Redesigning a nanobody against a TfoX N-terminal domain protein

The target is a TfoX N-terminal domain-containing protein from Acidobacteriota. The binding site lies mainly on a helical stretch near the end of the sequence, with neighbouring strands and loops at its edge.

Target sequence: MLELTPQQVRVVEKLVEHGFQVVAFPLYASRVGVCKGECAALLEPVPGGGMRVLGEAFFLVAGNPSVRVKRGGRQVFVWKKEEVPVTPERERALAEFALELSAHLLAHA

Starting nanobody sequence: QVQLVESGGGLVQAGGSLRLSCAASGRISSIYIMGWFRQAPGKEREFVAVVDDNRGRADYAHSVKGRFTISRDNAKNTVYLQMNSLKPEDTAVYYCAVYAKLPSGSYRLYWGQGTQVTVSS

Structure prediction before any mutation:
Amino acid sequence: MLELTPQQVRVVEKLVEHGFQVVAFPLYASRVGVCKGECAALLEPVPGGGMRVLGEAFFLVAGNPSVRVKRGGRQVFVWKKEEVPVTPERERALAEFALELSAHLLAHA
Amino acid sequence: QVQLVESGGGLVQAGGSLRLSCAASGRISSIYIMGWFRQAPGKEREFVAVVDDNRGRADYAHSVKGRFTISRDNAKNTVYLQMNSLKPEDTAVYYCAVYAKLPSGSYRLYWGQGTQVTVSS
């Protein structure tokens, strides 16, 4: 975990209060991870401010960060040999996770 | 790259109605979900409503269900919020948000600048 200011710690604490879980992902051990359900994101500190999402929110496959991979005319979320289809329901879950997370990161920044 | 322009806010008496609009412009491949959030002074930004592009399924915060209706016009990349039976508790800055796929294939989240809604007793 990066050393965080009190303001940055409070942002993470508020996320937990709203049902997000703090997670340390092995490949990103220096980053704060947050998840809710099957969706997750990495956070980074904002110098002189709170926290922001690093990159994009991602779907968890077997509890691990996945990437989108195109297989012919379809997409899948892949982690190692594990994959699940990208479905409208999973896309919606990702979008709702990203929106909710962003709203908390912007509020009381 | 993507810009959100909100309109329709203002001052209205309790029991009245307002319609908010938010148009997304710029380099967008598609917009999967569009929504509205609001933030009153000293409070956290809270969810109001979202609508997706998959059969237009909408969800609402409990506090606005039955009074607010979200809709979208995909040809104009515009989302609307019809707010009826307004209460003083609905007073807030209302923010438009979109979750969009860019031509690059990346998904990005964009927020508008907000529009003030004030409901007087």
């Amino acid at each position: 975990m990066l050393e965080l200011t009190p303001q940055q710690v409070r942002v993470v604490e508020k996320l937990v209060e709203h049902g997000f879980q703090v997670v340390a992902f092995p490949l990103y051990a220096s980053r704060v991870g947050v998840c809710k359900g099957e969706c997750a994101a990495l956070l980074e500190p904002v110098p002189g401010g709170g926290m922001r999402v690093l990159g994009e929110a991602f779907f968890l496959v077997a509890g691990n960060p996945s990437v989108r991979v195109k297989r012919g005319g379809r997409q899948v979320f892949v982690w190692k040999k594990e994959e699940v289809p990208v479905t409208p329901e999973r896309e919606r879950a990702l979008a709702e996770f990203a929106l909710e997370l962003s709203a908390h990161l912007l509020a009381h920044a | 790259q993507v810009q959100l322009v909100e309109s329709g806010g203002g001052l209205v008496q309790a029991g009245g109605s307002l319609r908010l609009s938010c148009a997304a412009s710029g380099r967008i491949s598609s917009i999967y979900i569009m929504g509205w959030f609001r933030q009153a002074p000293g409070k956290e930004r809270e969810f109001v409503a979202v609508v997706d592009d998959n059969r237009g399924r909408a969800d609402y915060a409990h506090s606005v269900k039955g009074r607010f209706t979200i809709s979208r016009d995909n040809a104009k990349n515009t989302v609307y919020l019809q707010m009826n039976s307004l209460k003083p508790e609905d007073t807030a800055v209302y923010y438009c948000a979109v979750y969009a796929k860019l031509p690059s294939g990346s998904y990005r989240l964009y927020w508008g600048q907000g529009t003030q809604v004030t409901v007087s007793s």

Residues are numbered sequentially along each chain, so nanobody positions do not follow a standard antibody scheme. All structures and binding effects here are computed and, however plausible, have not been measured. Each round makes one mutation in the template, the best design so far, and is compared with it.

Round 1 makes D52R in CDR2, where the nanobody's aspartate forms a salt bridge with target R92. Predicted binding is far weaker. The variant has no reliable placement on the target, plausibly because a long, positive side chain now faces another arginine.

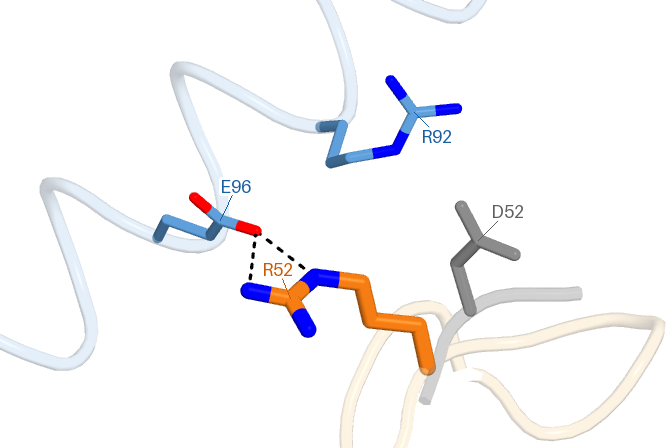
D52R near target R92 and E96, with the old side chain gray, the new one orange and target residues blue. Throughout, dashed lines are the polar contacts of just the one model drawn; the text counts only contacts that most of the models share.

Round 2 tries D52F, replacing the same partner of target R92 with an aromatic ring. This ranks far lower, and its binding geometry is uncertain. The ring may be too bulky for the space, and the template keeps D52.

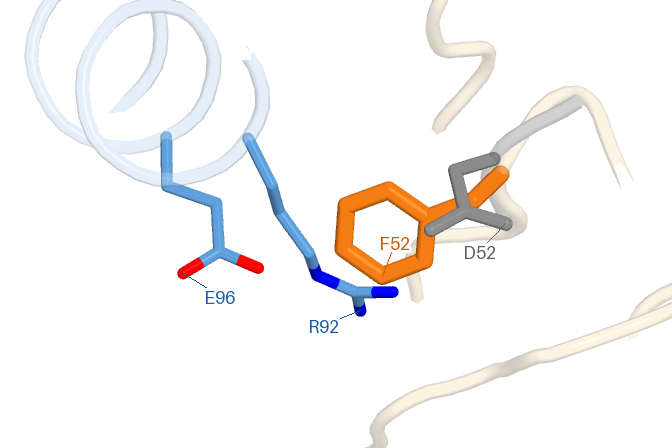
D52F laid onto the template's pose, near target R92 and E96.

Round 3 moves to CDR1 with Y32D. The tyrosine hydrogen-bonds to the backbone of target P88 and R92 and lies against E91, R92 and A95. The mutation is predicted to be deleterious. No dependable complex emerges, but a carboxylate near target E91 would probably be repelled.

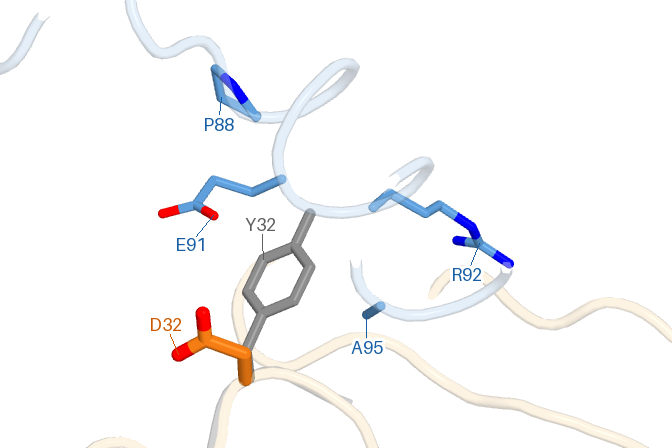
Y32D laid onto the template's pose, with target P88, E91, R92 and A95.

Round 4 makes Y99R in CDR3, whose tyrosine rests on target A95 and A98. Predicted affinity is much lower, and the model cannot settle on a binding mode. Alanines offer a small nonpolar surface that likely suits a ring better than a flexible, charged chain.

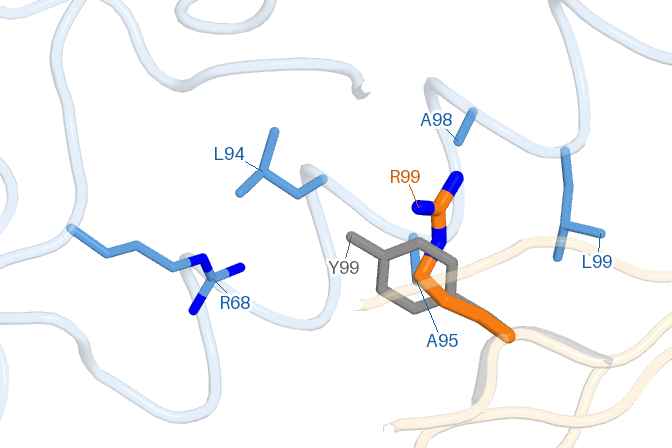
Y99R laid onto the template's pose, with target R68, L94, A95, A98 and L99.

Round 5 tests Y32L, again replacing the tyrosine that reaches target P88, E91, R92 and A95. The variant comes out ahead in the prediction and becomes the template. Leucine touches only E91, so the contacts do not explain the gain. The tyrosine's hydrogen bonds are evidently dispensable, and a smaller, uncharged residue may simply sit more easily here.

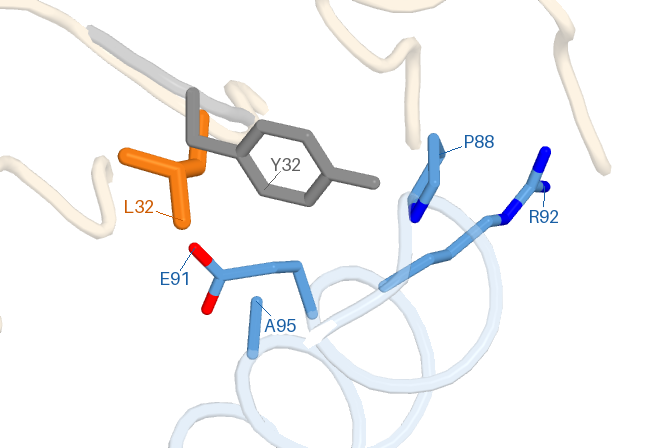
Y32L with target P88, E91, R92 and A95.

Round 6 makes Y107R in CDR3. The tyrosine's backbone hydrogen-bonds to target E56, and the residue both lies against and hydrogen-bonds to target R68. Predicted binding is stronger, and R107 joins the template. The arginine keeps the E56 bond, still leans on R68 and adds a salt bridge to target E91, which the nanobody's L32 no longer touches. The new charge pair probably outweighs the repulsion from R68.

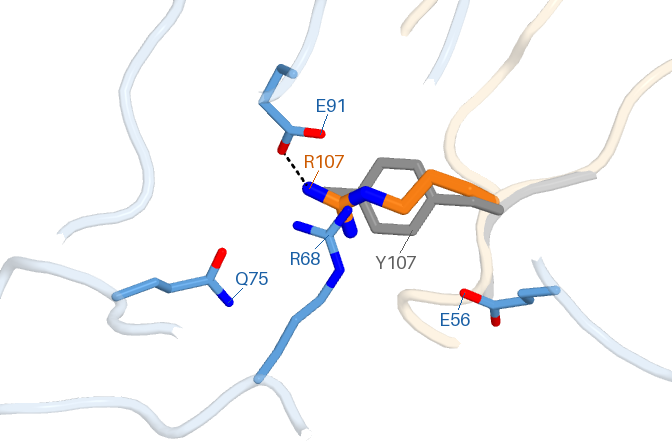
Y107R with target E56, R68, Q75 and E91.

Round 7 tries S106P next door, where the serine only grazes target E56. This design ranks lower. Proline makes closer contact with E56, and nanobody I33 gains contact with target R92. However, R107 loses its backbone bond to E56, and framework R45 leaves target A103. Proline's restricted backbone may bend the loop unfavorably.

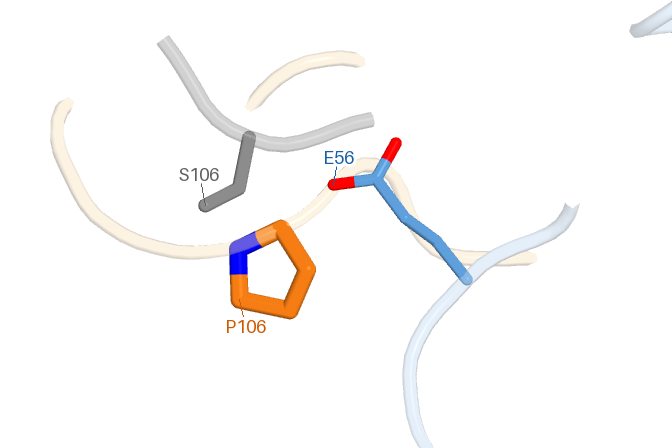
S106P beside target E56.

Round 8 makes R107E, reversing the charge of the residue that pairs with target E91 and lies along R68. Predicted affinity is far lower, with no trustworthy arrangement of the complex. Although glutamate might pair with R68, it would also face E91 and E56, so the result suggests that those acids dominate this patch.

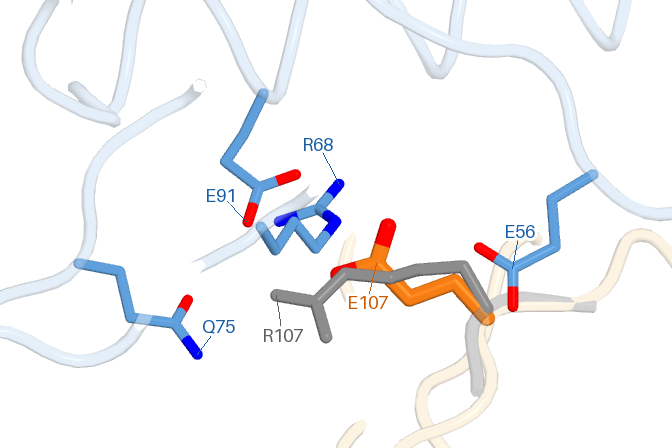
R107E laid onto the template's pose, with target E56, R68, Q75 and E91.

Round 9 introduces Y99I, exchanging the ring over target A95 and A98 for a branched aliphatic group. The variant comes out far behind in the prediction and cannot be placed with confidence. Nonpolar character alone seems insufficient, perhaps because isoleucine lacks the ring's reach and flat face.

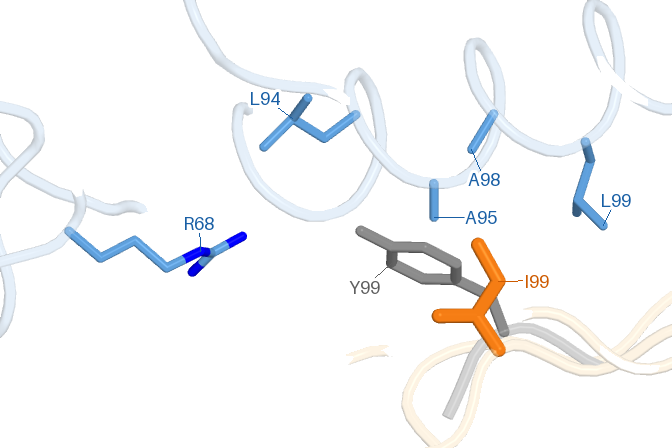
Y99I with target R68, L94, A95, A98 and L99.

Round 10 tests S106E, at the serine that skims target E56. The mutation is predicted to be neutral, and the template keeps serine. The glutamate sits near the like charge of E56 at no evident cost, possibly because it can turn toward solvent.

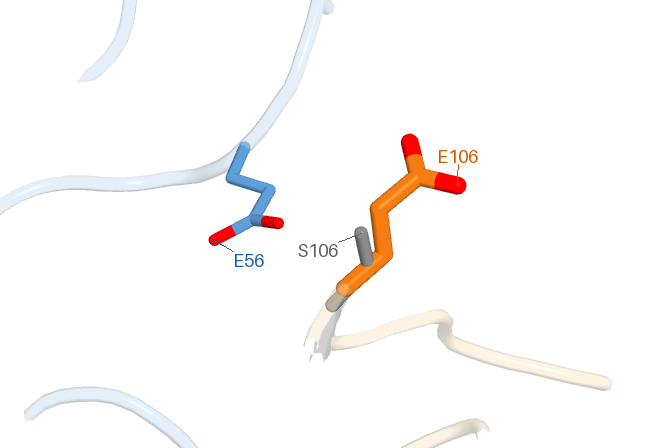
S106E beside target E56.

Round 11 makes D52N, converting the aspartate that lies against and pairs with target R92 into its neutral amide. Predicted binding is much weaker, and the variant's position on the target is unresolved. Asparagine is nearly the same size but cannot form a salt bridge. Without reliable contacts, the severity of the drop remains unexplained.

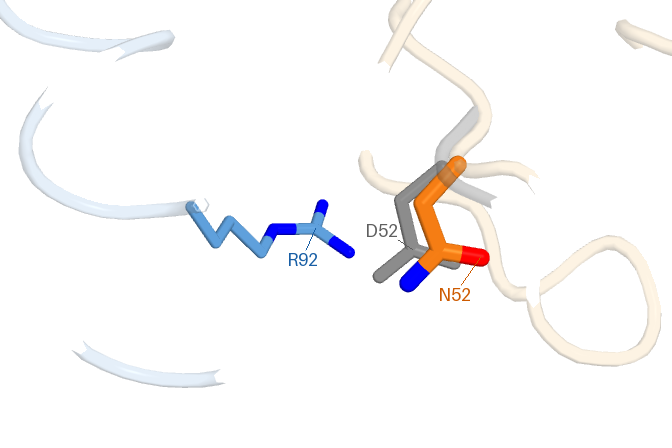
D52N laid onto the template's pose, beside target R92.

Round 12 tries Y99F, removing only the hydroxyl from the ring on target A95 and A98. Predicted affinity is lower, though the loss is milder than with arginine or isoleucine. Phenylalanine keeps both alanine contacts, and framework E44 gains one with target H108. The ring appears to do much of the work, while the contacts do not reveal what the hydroxyl adds.

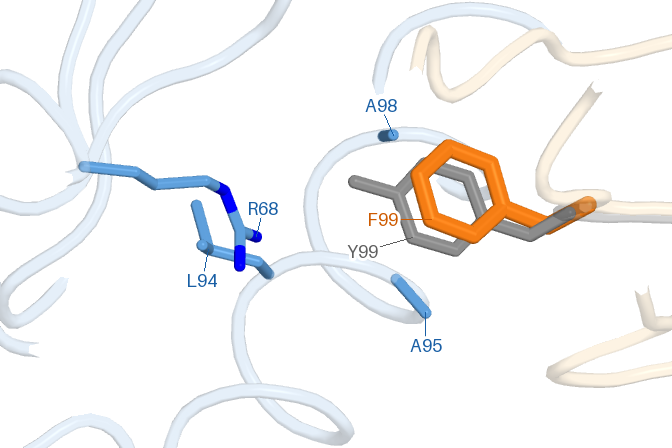
Y99F with target R68, L94, A95 and A98.

Round 13 makes R107K. The arginine bridges to target E91, rests against R68 and bonds to E56 through its backbone. Lysine ranks lower. It preserves the salt bridge and the backbone bond, but stays near the charge of R68 without packing against it. Arginine's flat guanidinium group, which can stack on another arginine, may account for the difference.

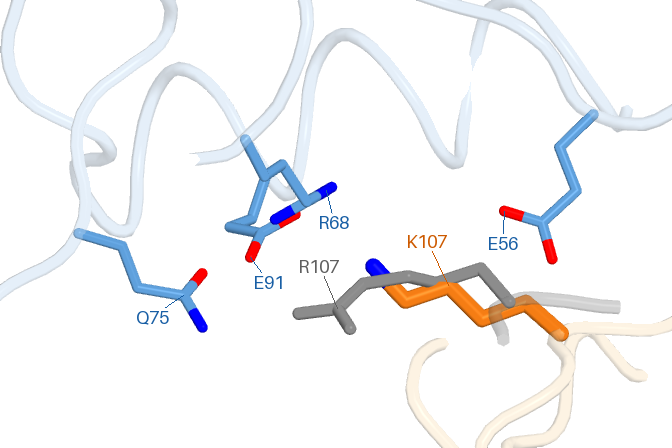
R107K with target E56, R68, Q75 and E91.

Round 14 tests S106A, taking the hydroxyl off the serine at the fringe of target E56. Predicted binding is about the same, so the mutation is not kept. Alanine brushes E56 just as lightly, which suggests that the side chain contributes little here.

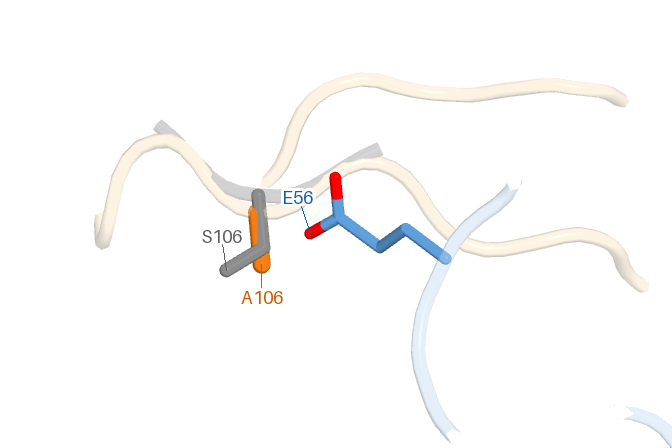
S106A beside target E56.

Round 15 makes L109V in CDR3, where leucine sits against target A98, L99 and S102. The mutation is predicted to be beneficial and enters the template. Valine touches the same residues, and the shorter side chain may fit the helix more snugly. Elsewhere, nanobody I33 gains target R92, R45 leaves target A103 and R107 loses its backbone bond to E56. These same shifts accompany S106P, so they cannot by themselves explain either outcome.

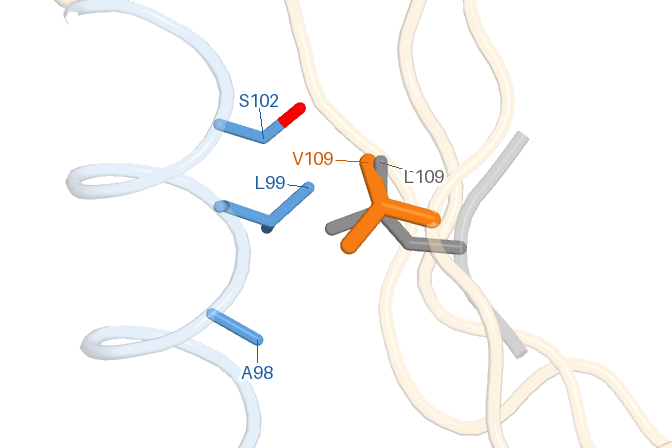
L109V with target A98, L99 and S102.

Round 16 tries R57I in CDR2. The arginine hydrogen-bonds through its backbone to target R92, while the two positive charges lie close together. Predicted affinity is essentially unchanged, and R57 stays. Isoleucine keeps the backbone bond and removes the repulsion, but nanobody D59 loses its salt bridge to R92. The two effects may cancel.

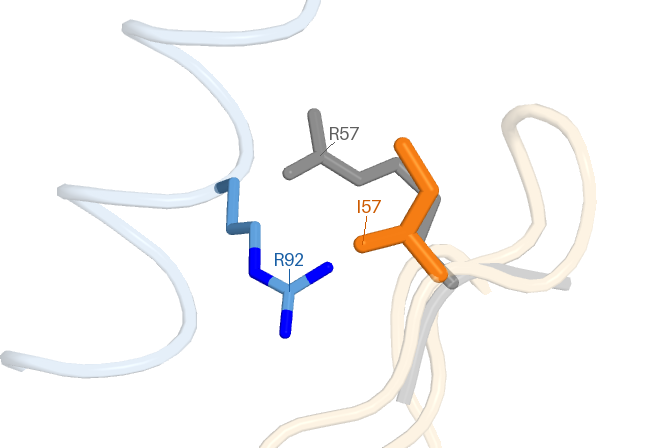
R57I beside target R92.

Round 17 makes R108K in CDR3, where the template's arginine hydrogen-bonds to the backbone of target G55. The two designs rank about equally, and the template is unchanged. Lysine has no persistent contact with the target, so that hydrogen bond probably adds little.

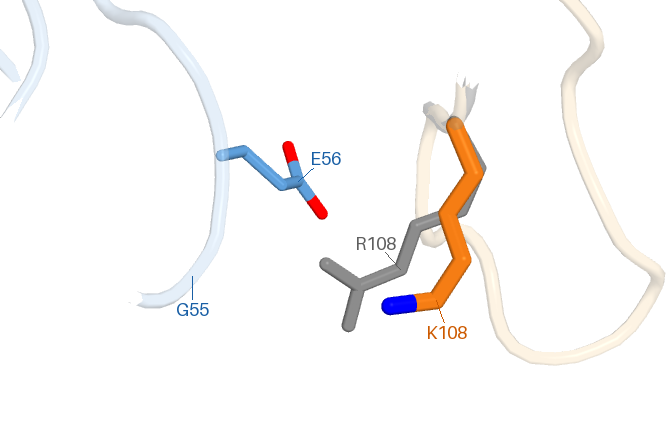
R108K with target G55 and E56.

Round 18 tests D52P, replacing the acid that touches and pairs with target R92. It is predicted to be neutral and is not adopted. Proline still lies against R92 but forms no salt bridge. Nanobody I33 and D59 also lose their contacts with R92, and R57 is no longer near its charge. The salt bridges are therefore not essential in this variant, perhaps because the compact ring and reduced repulsion compensate.

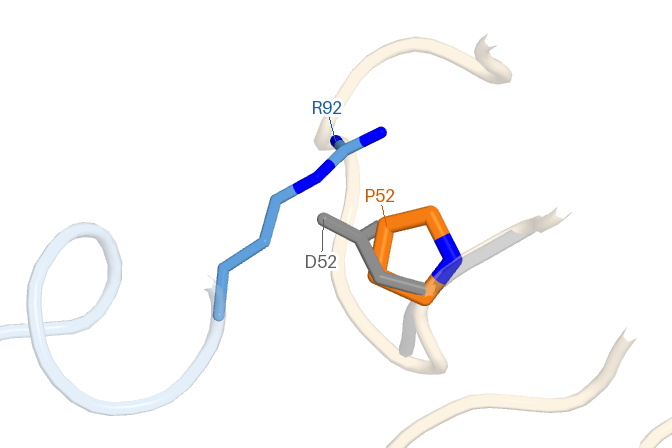
D52P beside target R92.

Round 19 makes D52S, putting a small hydroxyl in place of the same partner of target R92. Predicted binding is weaker. Serine hydrogen-bonds to R92 but has neither aspartate's charge pairing nor the packing that aspartate and proline share, which may explain why it trails both.

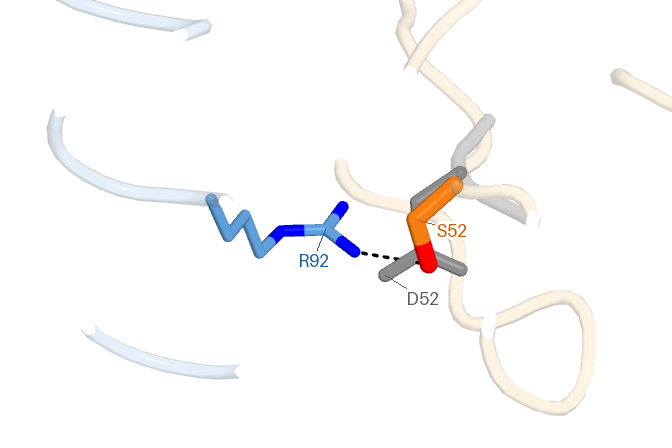
D52S beside target R92.

The best design is the template from round 15, carrying Y32L, Y107R and L109V. It ranks far higher than the starting nanobody, and its interface is modelled with confidence.

Final nanobody sequence: QVQLVESGGGLVQAGGSLRLSCAASGRISSILIMGWFRQAPGKEREFVAVVDDNRGRADYAHSVKGRFTISRDNAKNTVYLQMNSLKPEDTAVYYCAVYAKLPSGSRRVYWGQGTQVTVSS

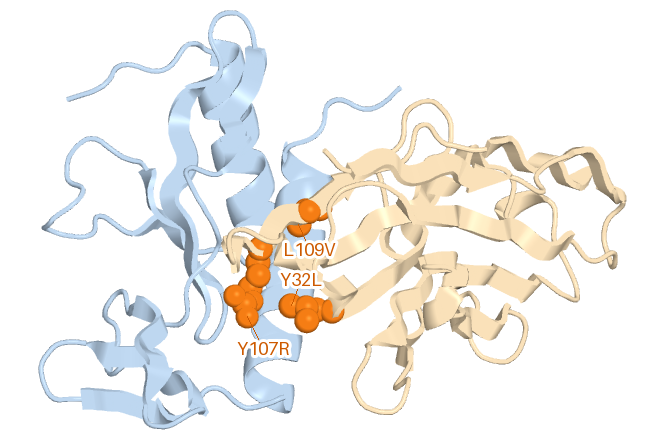
The final complex, with the target pale blue, the nanobody pale orange and the mutated side chains as orange spheres.

The predictions favor a binder that covers the target helix with well-fitted nonpolar groups and meets its charged end with complementary side chains. Over target A95 and A98, position 99 does best with tyrosine, less well with phenylalanine and poorly with isoleucine or arginine. Against target A98, L99 and S102, valine is preferred to leucine at position 109. Nanobody I33, F37, R45 and W111 extend the contact along the helix, and E44 hydrogen-bonds to target H18, though none of these is tested by mutation.

At the charged end, the predictions favor arginine at position 107, where it pairs with target E91 and lies along R68. Lysine is a weaker substitute, and glutamate should be avoided. Facing target R92, position 52 prefers aspartate or proline, with serine behind and asparagine, phenylalanine and arginine far behind. Position 32 favors leucine over tyrosine or aspartate, even though it ends up without a steady target contact. Positions 57, 106 and 108 tolerate the changes tried, apart from proline at 106.